User: Here are a target, the bacterial transcriptional regulator MntR, and a nanobody. How does the starting design sit?

Target: MPSPSVEDYIKAIYKAHADNGSVATQELAERLHVSAPAVSKMMRKLSVLKLISHAPYQGVELTRAGEKLALEIIRHHRLIELYLVQAMGFSWDSVHEEAERLEHHISEEFEDKIDELLGHPTACPHGDPIPTRAGTIAPITDRPLALERSPARLMVKRVSDEDAELLRHFQALGVTPGTAIELVTQEPFEGPLVLKVGGKRVRLTPQAAKKVFVDAITTSEEDK

Starting design: QVQLVESGGGLVQPGGSLRLSCAASGSNVRTKIVGWYRQAPGKQRELVAHILVLGRTEYADSVKGRFTISRDNAKNTVYLQMNSLKPEDTAVYYCNENENNIIPNPDLAVEVEGSWGQGTQVTVSS

Folding the sequences together gives this model.
Amino acid sequence: MPSPSVEDYIKAIYKAHADNGSVATQELAERLHVSAPAVSKMMRKLSVLKLISHAPYQGVELTRAGEKLALEIIRHHRLIELYLVQAMGFSWDSVHEEAERLEHHISEEFEDKIDELLGHPTACPHGDPIPTRAGTIAPITDRPLALERSPARLMVKRVSDEDAELLRHFQALGVTPGTAIELVTQEPFEGPLVLKVGGKRVRLTPQAAKKVFVDAITTSEEDK
Amino acid sequence: QVQLVESGGGLVQPGGSLRLSCAASGSNVRTKIVGWYRQAPGKQRELVAHILVLGRTEYADSVKGRFTISRDNAKNTVYLQMNSLKPEDTAVYYCNENENNIIPNPDLAVEVEGSWGQGTQVTVSS
């Protein structure tokens, strides 16, 4: 049975690969707040457990077993986040850390109960897809708001949960998953993006806009 | 295919009461965040109240203490009981099932992803 430390590493490897297409020891050390020697020691353990394979030219890759474990833990995390927000009133800017503490310790029965109570949700409070029980996850097809061209009508799909203060800022502006926004313009010299959210003009720095992920809104024939 | 049908609107005097209904088909209101929104003439649509999947309720400050949202799972219907109505409550009221079950900020007039009904008119005048 994998330990919490093993599970944290497997989850970090999955996320690093999803973000960058590859996994480097220094990146894992930064993500996990541990030393590079500690990462190397754990990588040997993960290889013995057959959760990773180490290729000389591609670095670390998860095995099928490793990927399945990663998706199980991510599923635990995202279901817990949603439950804490909806049932217990946790704020979306504090819920990530509580879910990190709990994700390793819930049983499959607990997971199934909260999934049923929540109605088989597909996204966490930050808009990230929730892996299925079968170990599948919806592909990410949204784009950073920072890369969108003005003018545009956009749907916020996801926000990064890395920075609690930034999440509080997004909530105050109404730039939250499931909310339509209008990108009006970007001020010159890589200046702020000017948005309309709920009829109010707000400004968002390009750095913050990299942490908001959107889809374009298109008009259907039924809407005209 | 999700369909939401609002009903129960009408003309009422200040201080009066109305109960709005949002009947759903093609979905289960038990498993969705369902919200009532309103749009007054010349204003943006705003969240009035919503009920979360697990039953918690939240209200806009302007309606707290006067409006009550509730859900009847057996009838697949969400209600908005509106008491002590004021002229400023005059609006078209819309029901929404939230696509992502993400809690919107109740103090902001935001457009949310999901399924919408056609709306029901509430008019409060003497």
């Amino acid at each position: 049975m994998p330990s919490p430390s093993v599970e944290d590493y497997i989850k970090a490897i999955y996320k690093a690969h999803a973000d960058n297409g590859s996994v480097a020891t220094q990146e894992l050390a930064e993500r996990l707040h541990v030393s590079a020697p500690a990462v190397s020691k754990m990588m040997r353990k993960l290889s013995v457990l057959k959760l990773i394979s180490h290729a000389p030219y591609q670095g670390v890759e998860l095995t099928r077993a490793g990927e399945k474990l990663a998706l199980e833990i991510i599923r635990h995390h995202r279901l817990i986040e949603l439950y804490l927000v909806q049932a217990m009133g946790f704020s979306w800017d504090s819920v990530h850390e509580e879910a990190e503490r709990l994700e390793h310790h819930i049983s499959e029965e607990f997971e199934d109960k909260i999934d049923e109570l929540l109605g088989h949700p597909t996204a966490c409070p930050h808009g990230d897809p929730i892996p299925t029980r079968a170990g599948t996850i919806a592909p990410i097809t949204d784009r950073p708001l920072a890369l969108e061209r003005s003018p545009a009508r956009l749907m916020v799909k996801r926000v990064s949960d890395e920075d609690a203060e930034l999440l509080r800022h997004f909530q105050a502006l109404g730039v939250t998953p499931g909310t339509a926004i209008e990108l009006v313009t970007q001020e010159p010299f890589e200046g702020p993006l000017v948005l309309k959210v709920g009829g109010k003009r707000v400004r968002l720095t390009p750095q913050a806009a990299k942490k908001v992920f959107v889809d374009a809104i298109t008009t259907s024939e039924e809407d005209k | 295919q999700v369909q939401l049908v609002e009903s129960g609107g009408g003309l009422v005097q200040p201080g009066g009461s109305l109960r709005l209904s949002c009947a759903a088909s093609g979905s289960n209101v038990r498993t969705k965040i369902v919200g009532w929104y309103r749009q007054a003439p010349g204003k943006q649509r705003e969240l009035v109240a919503h009920i979360l999947v697990l039953g918690r309720t939240e209200y806009a400050d302007s309606v707290k203490g006067r409006f009550t949202i509730s859900r009847d799972n057996a009838k697949n219907t969400v209600y908005l009981q509106m008491n002590s109505l004021k002229p400023e409550d005059t609006a078209v009221y819309y029901c929404n099932e939230n696509e992502n079950n993400i809690i919107p900020n109740p103090d902001l007039a935001v457009e949310v992803e999901g399924s919408w009904g056609q709306g029901t008119q509430v008019t409060v005048s003497s």

Advisor: All structures and binding outcomes here are computed rather than measured. Numbering runs sequentially along each chain, without an antibody scheme.

The binder's CDR2 lies against a helical patch, with L52, V53 and L54 among target Y83, Q86, A87, L117 and L118. In CDR3, I102 rests on target P177. Further along, E111 and E113 form backbone hydrogen bonds with target A180 and G178, and salt bridges with target R153 and K157.

User: What's the binding outcome of the first trial, L108→Y + E111→Y?

Advisor: No meaningful shift is predicted. L108 only grazes the target, whereas Y108 lies against target A172, L173, G174, V197 and K200. Y111 gives up the salt bridge and backbone bond, reaching target M155 and E221 instead. Gains and losses may cancel. The starting sequence remains the working design.

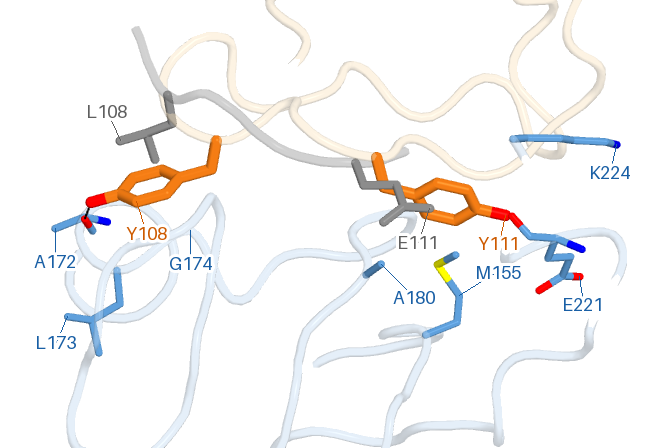
L108→Y + E111→Y near target A172, A180 and E221, with old side chains gray, new ones orange and target residues blue. Only one of the repeated predictions is pictured each time, with dashes for its possible hydrogen bonds; the discussion ignores those that don't recur across predictions.

User: Would R56→H + E113→S loosen the grip?

Advisor: Yes, the predicted grip loosens sharply. R56 ordinarily touches target A87, and E113 meets target M155, K157 and G178. The variant has no reliable pose, so its contacts cannot explain the loss. Neither replacement stays.

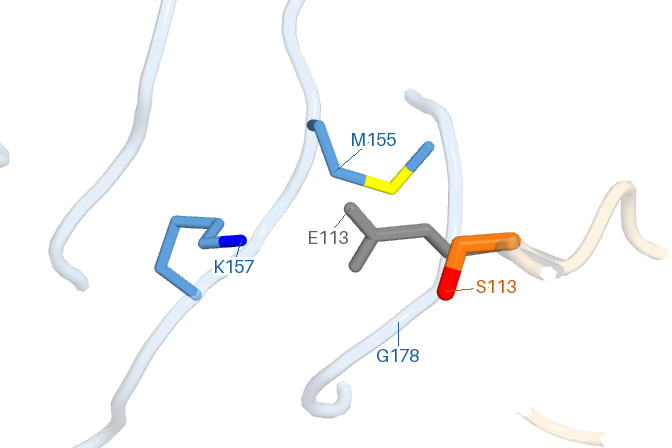
E113→S near target M155, K157 and G178.

User: What does N98→R + I102→Y do to affinity?

Advisor: It raises predicted affinity. N98 has no lasting contact, but the longer R98 hydrogen-bonds to the backbone of target P177. Y102 keeps isoleucine's contact with P177, adds target W92 and T176, and hydrogen-bonds to target Q171. A ring with a polar tip seems to suit this partly nonpolar site, though either replacement could drive the gain. Both enter the working design.

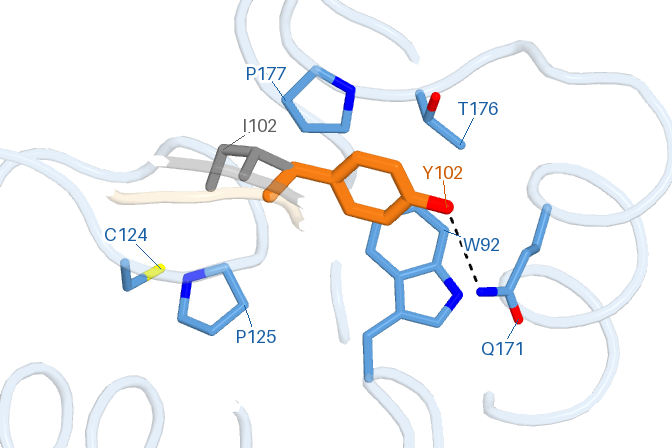
I102→Y among target W92, Q171, T176 and P177.

User: Is complex formation favored by N100→E + E113→Y?

Advisor: It is predicted to be disfavored. In the working design, N100 hydrogen-bonds to target Q86 and the backbone of target L118. E100 reaches Q86 through its own backbone but loses the L118 bond. Y113 keeps the backbone bond to target G178 but cannot form the salt bridge to K157. Either loss could matter, and the pair is dropped.

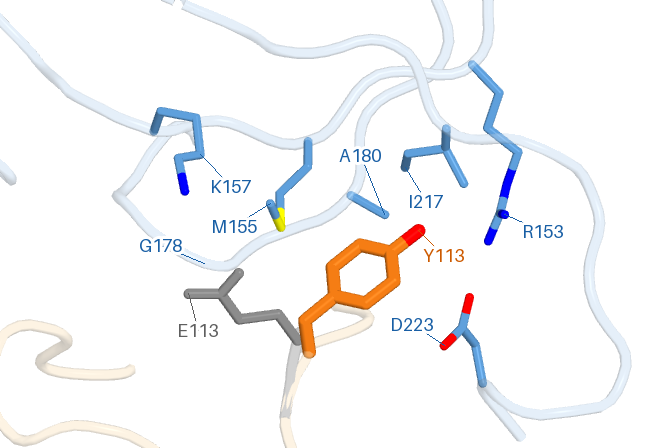
E113→Y near target M155, K157, G178 and A180.

User: Which way does binding move with R56→N + E111→S?

Advisor: Downward, by prediction. R56 hydrogen-bonds to the backbone of target V85 and Q86, while E111 holds target R153 and A180. Neither shorter replacement keeps a steady contact, and the pose shifts, perhaps because both regions let go together. The working design stands.

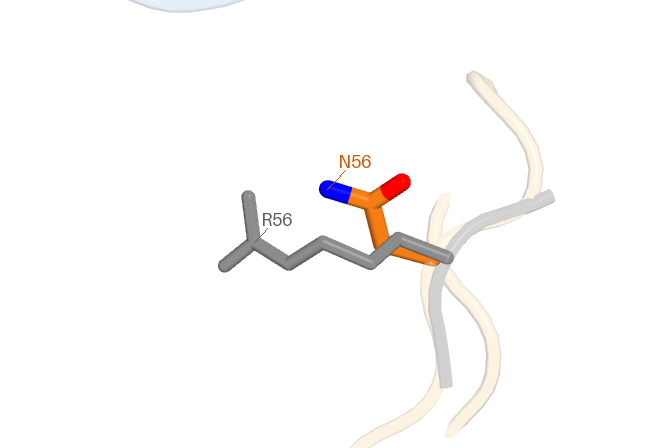
R56→N, with the old binder laid onto the new pose and no target residue close enough to draw.

User: Is Y102→W + V110→I worth it?

Advisor: Probably not; binding is predicted to fall. W102 still covers target W92, T176 and P177 and adds P125, but lacks tyrosine's hydrogen bond to Q171. V110 rests on target T179, which I110 merely brushes. Extra bulk apparently brings no better fit, and neither stays.

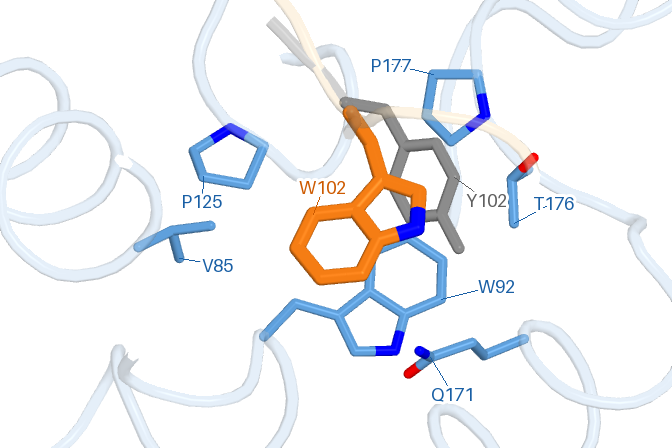
Y102→W among target W92, P125, Q171 and P177.

User: What comes of L108→I + E111→D?

Advisor: A predicted improvement. I108 settles against target A172, which leucine only skims, and binder V110 gains contact with target G174. D111 keeps the backbone bond to target A180 but loses the R153 salt bridge, so that bridge looks dispensable. The loop may sit more snugly, though neither replacement is tested alone. Both join the working design.

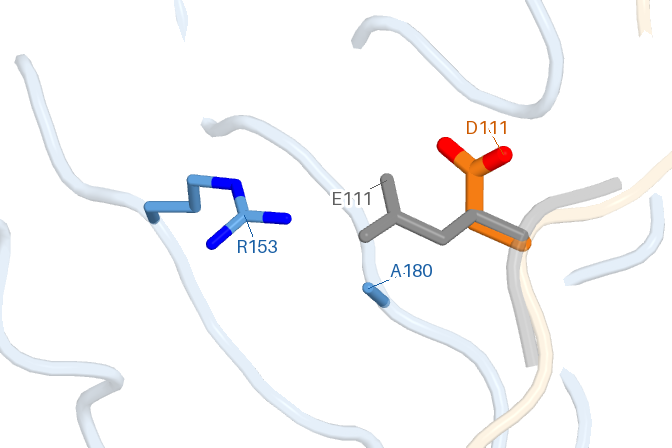
E111→D beside target R153 and A180.

User: Would P106→S + V110→A cost the binder some grip?

Advisor: Yes, a looser grip is expected. Neither proline nor serine at 106 steadily touches the target, while A110 loses valine's contacts with target G174 and T179. Binder R98 and Y102 also lose their hydrogen bonds. Alanine may be too short, or removing proline may relax the loop. Both are discarded.

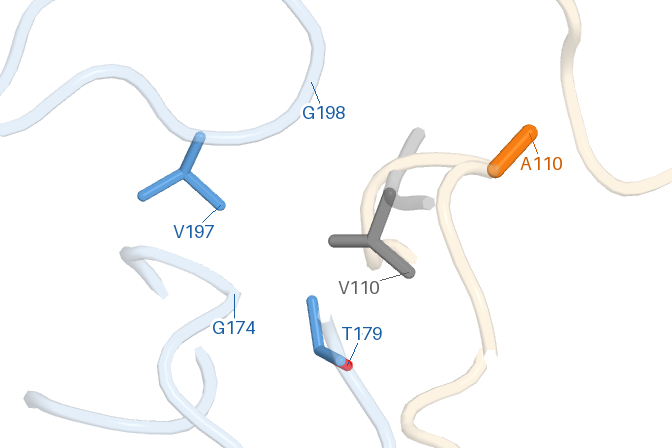
V110→A near target G174, T179 and V197.

User: How does L52→S + Y102→F affect affinity?

Advisor: It lowers predicted affinity. S52 loses leucine's contact with target Q86. F102 still lies on target W92, T176 and P177, but has no hydroxyl to bond with Q171. That suggests a role for the hydroxyl, although the loss at 52 could also be responsible. The working design is unchanged.

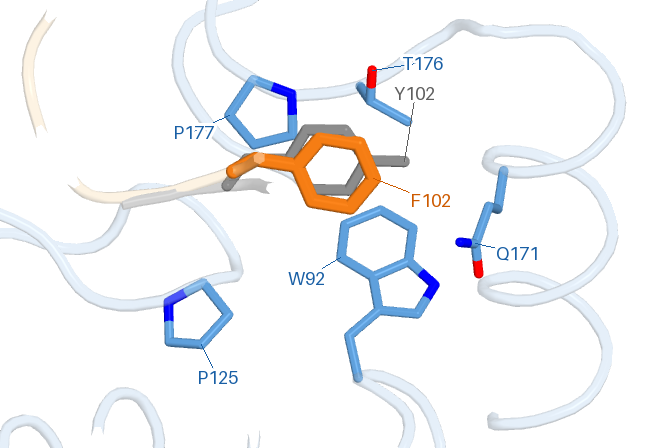
Y102→F among target W92, Q171, T176 and P177.

User: Does V53→F + N100→T favor the complex?

Advisor: No, the prediction disfavors it. F53 keeps valine's backbone bond to target Q86 but leaves target L118. T100 turns from Q86 and L118 to target P177. Both positions thus abandon L118, a plausible cost, and neither replacement is kept.

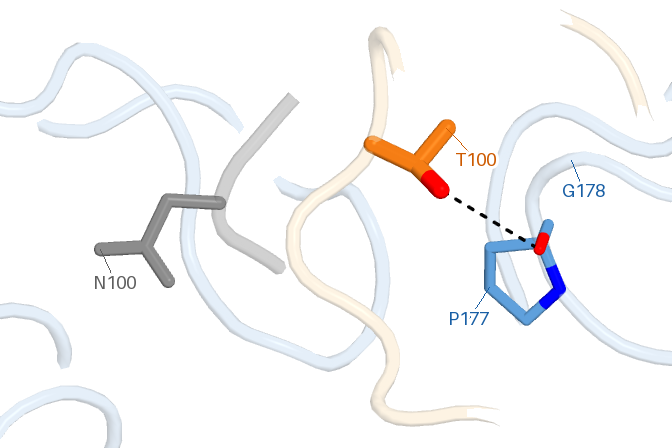
N100→T near target P177 and G178, with the old binder laid onto the new pose.

User: In which direction does I33→A + Y102→W take binding?

Advisor: Downward in the prediction. I33 has only a glancing contact with target Q86, and A33 has no steady one. W102 again covers target W92, T176 and P177 without bonding to Q171. Two setbacks with tryptophan point toward tyrosine, though each includes another replacement. Both are left out.

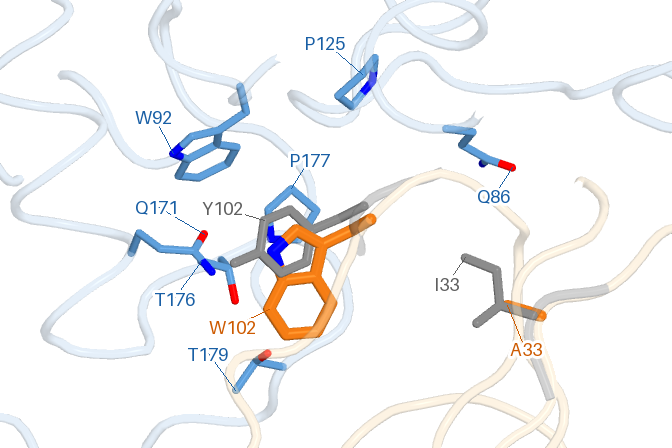
I33→A + Y102→W near target Q86, W92, Q171 and P177.

User: Is I33→H + N100→I worth making?

Advisor: Probably not, as weaker binding is expected. H33 loses the faint touch on target Q86. I100 nestles against target L82, L118 and P121 and bonds to Q86 through its backbone, but its side chain cannot hydrogen-bond. Nonpolar contact seems a poor substitute for asparagine's amide. The working design stands.

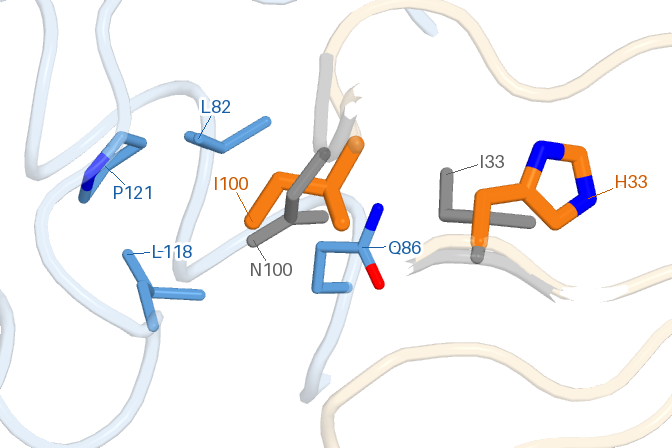
I33→H + N100→I near target L82, Q86, L118 and P121.

User: What's the outcome of T31→L + Y102→E?

Advisor: A large predicted reduction. L31 loses threonine's contact with target G119. E102 still bonds to target Q171 and touches W92, but leaves T176 and P177. The hydrogen bond may be insufficient without the ring's broad surface. Neither replacement stays.

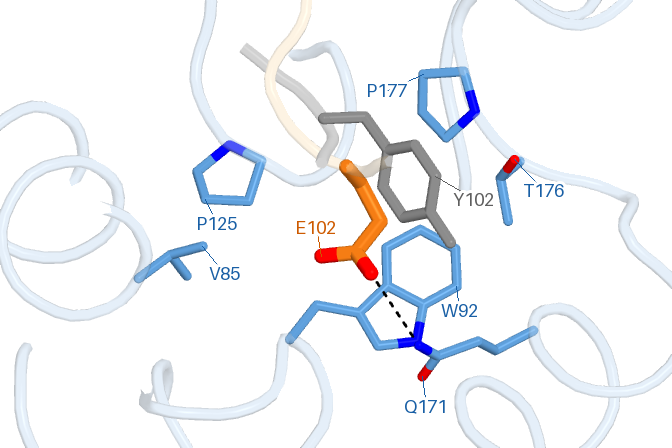
Y102→E near target W92, Q171, T176 and P177.

User: Would the binder lose grip with N101→D + I103→L?

Advisor: Yes, its predicted grip loosens greatly. N101 rests on target A123, while D101 only brushes target C124 and P125. L103 leaves isoleucine's place against target V85 and Q86. Added charge and altered branching could each unsettle this stretch, and the pair is dropped.

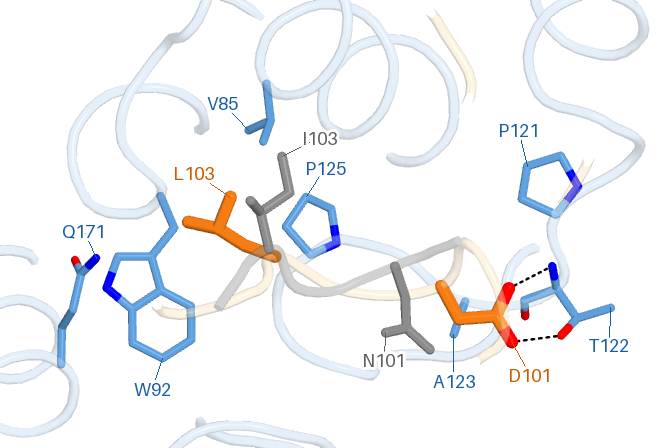
N101→D + I103→L near target V85, A123, P125 and Q171.

User: What happens to affinity with L52→N + N100→M?

Advisor: Predicted affinity falls. N52 trades leucine's packing on target Q86 for hydrogen bonds to it. M100 does the reverse and also loses the bond to target L118, while binder R98 and Y102 let go of target P177. The polar and nonpolar roles around Q86 do not appear interchangeable. Neither is kept.

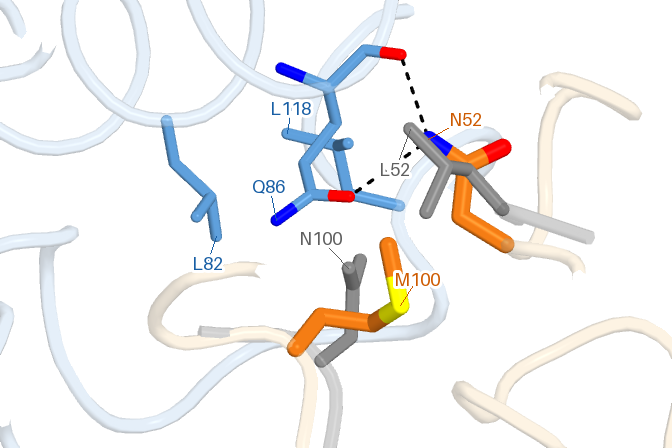
L52→N + N100→M near target L82, Q86 and L118.

User: Is complex formation helped by L52→F + V110→F?

Advisor: No, it is strongly disfavored in the prediction. F52 still touches target Q86, and F110 keeps target T179 but loses G174. Binder L54 and I103 come away from Q86, and R56 from target A87, suggesting that the rings crowd the interface. Both are discarded.

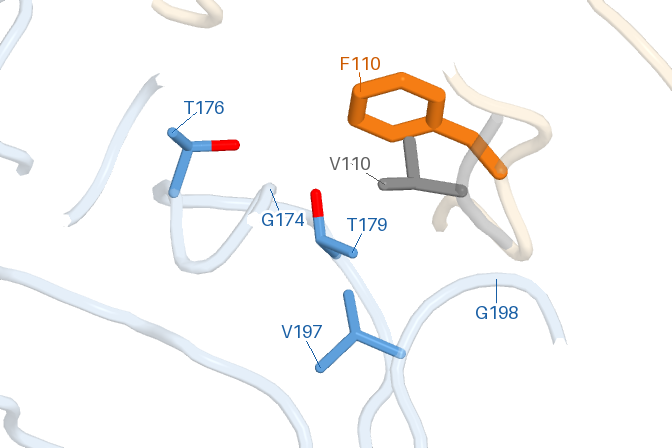
V110→F near target G174, T179 and V197.

User: Which design comes out best, and what does this target want?

Advisor: The best carries N98→R + I102→Y + L108→I + E111→D. It is predicted to bind far better than the start, with a confidently modelled interface.

Final design: QVQLVESGGGLVQPGGSLRLSCAASGSNVRTKIVGWYRQAPGKQRELVAHILVLGRTEYADSVKGRFTISRDNAKNTVYLQMNSLKPEDTAVYYCNERENNYIPNPDIAVDVEGSWGQGTQVTVSS

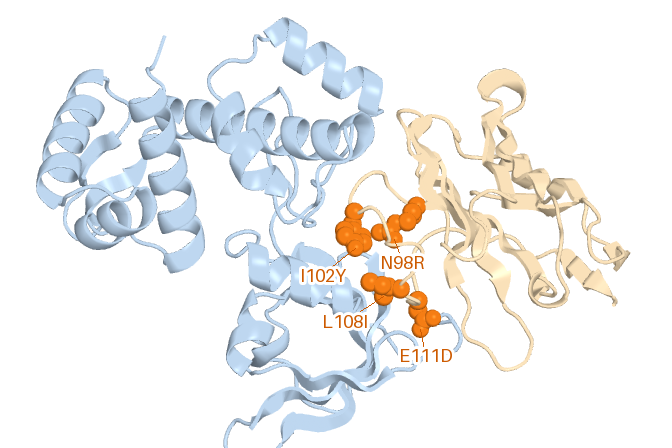
The final complex, with the target pale blue, the binder pale orange and side chains that differ from the start as orange spheres.

Replacements come in pairs, so each position's role is an inference. Around target Q86 and L118, the predictions favor aliphatic side chains at binder 52, 53, 54 and 103, with hydrogen bonds from R56 and the amide of N100. Near target W92, Q171 and P177, they favor Y102 for both ring and hydroxyl, with R98 reaching the target backbone. Along target A172 to A180, they favor compact I108 and V110, with D111 and E113 pairing backbone to backbone.

They argue against rings at binder 52 and 110, shrinking 56 or 110, added negative charge at 100 to 102, and trading the hydrogen bonds of N100 or Y102 for nonpolar bulk.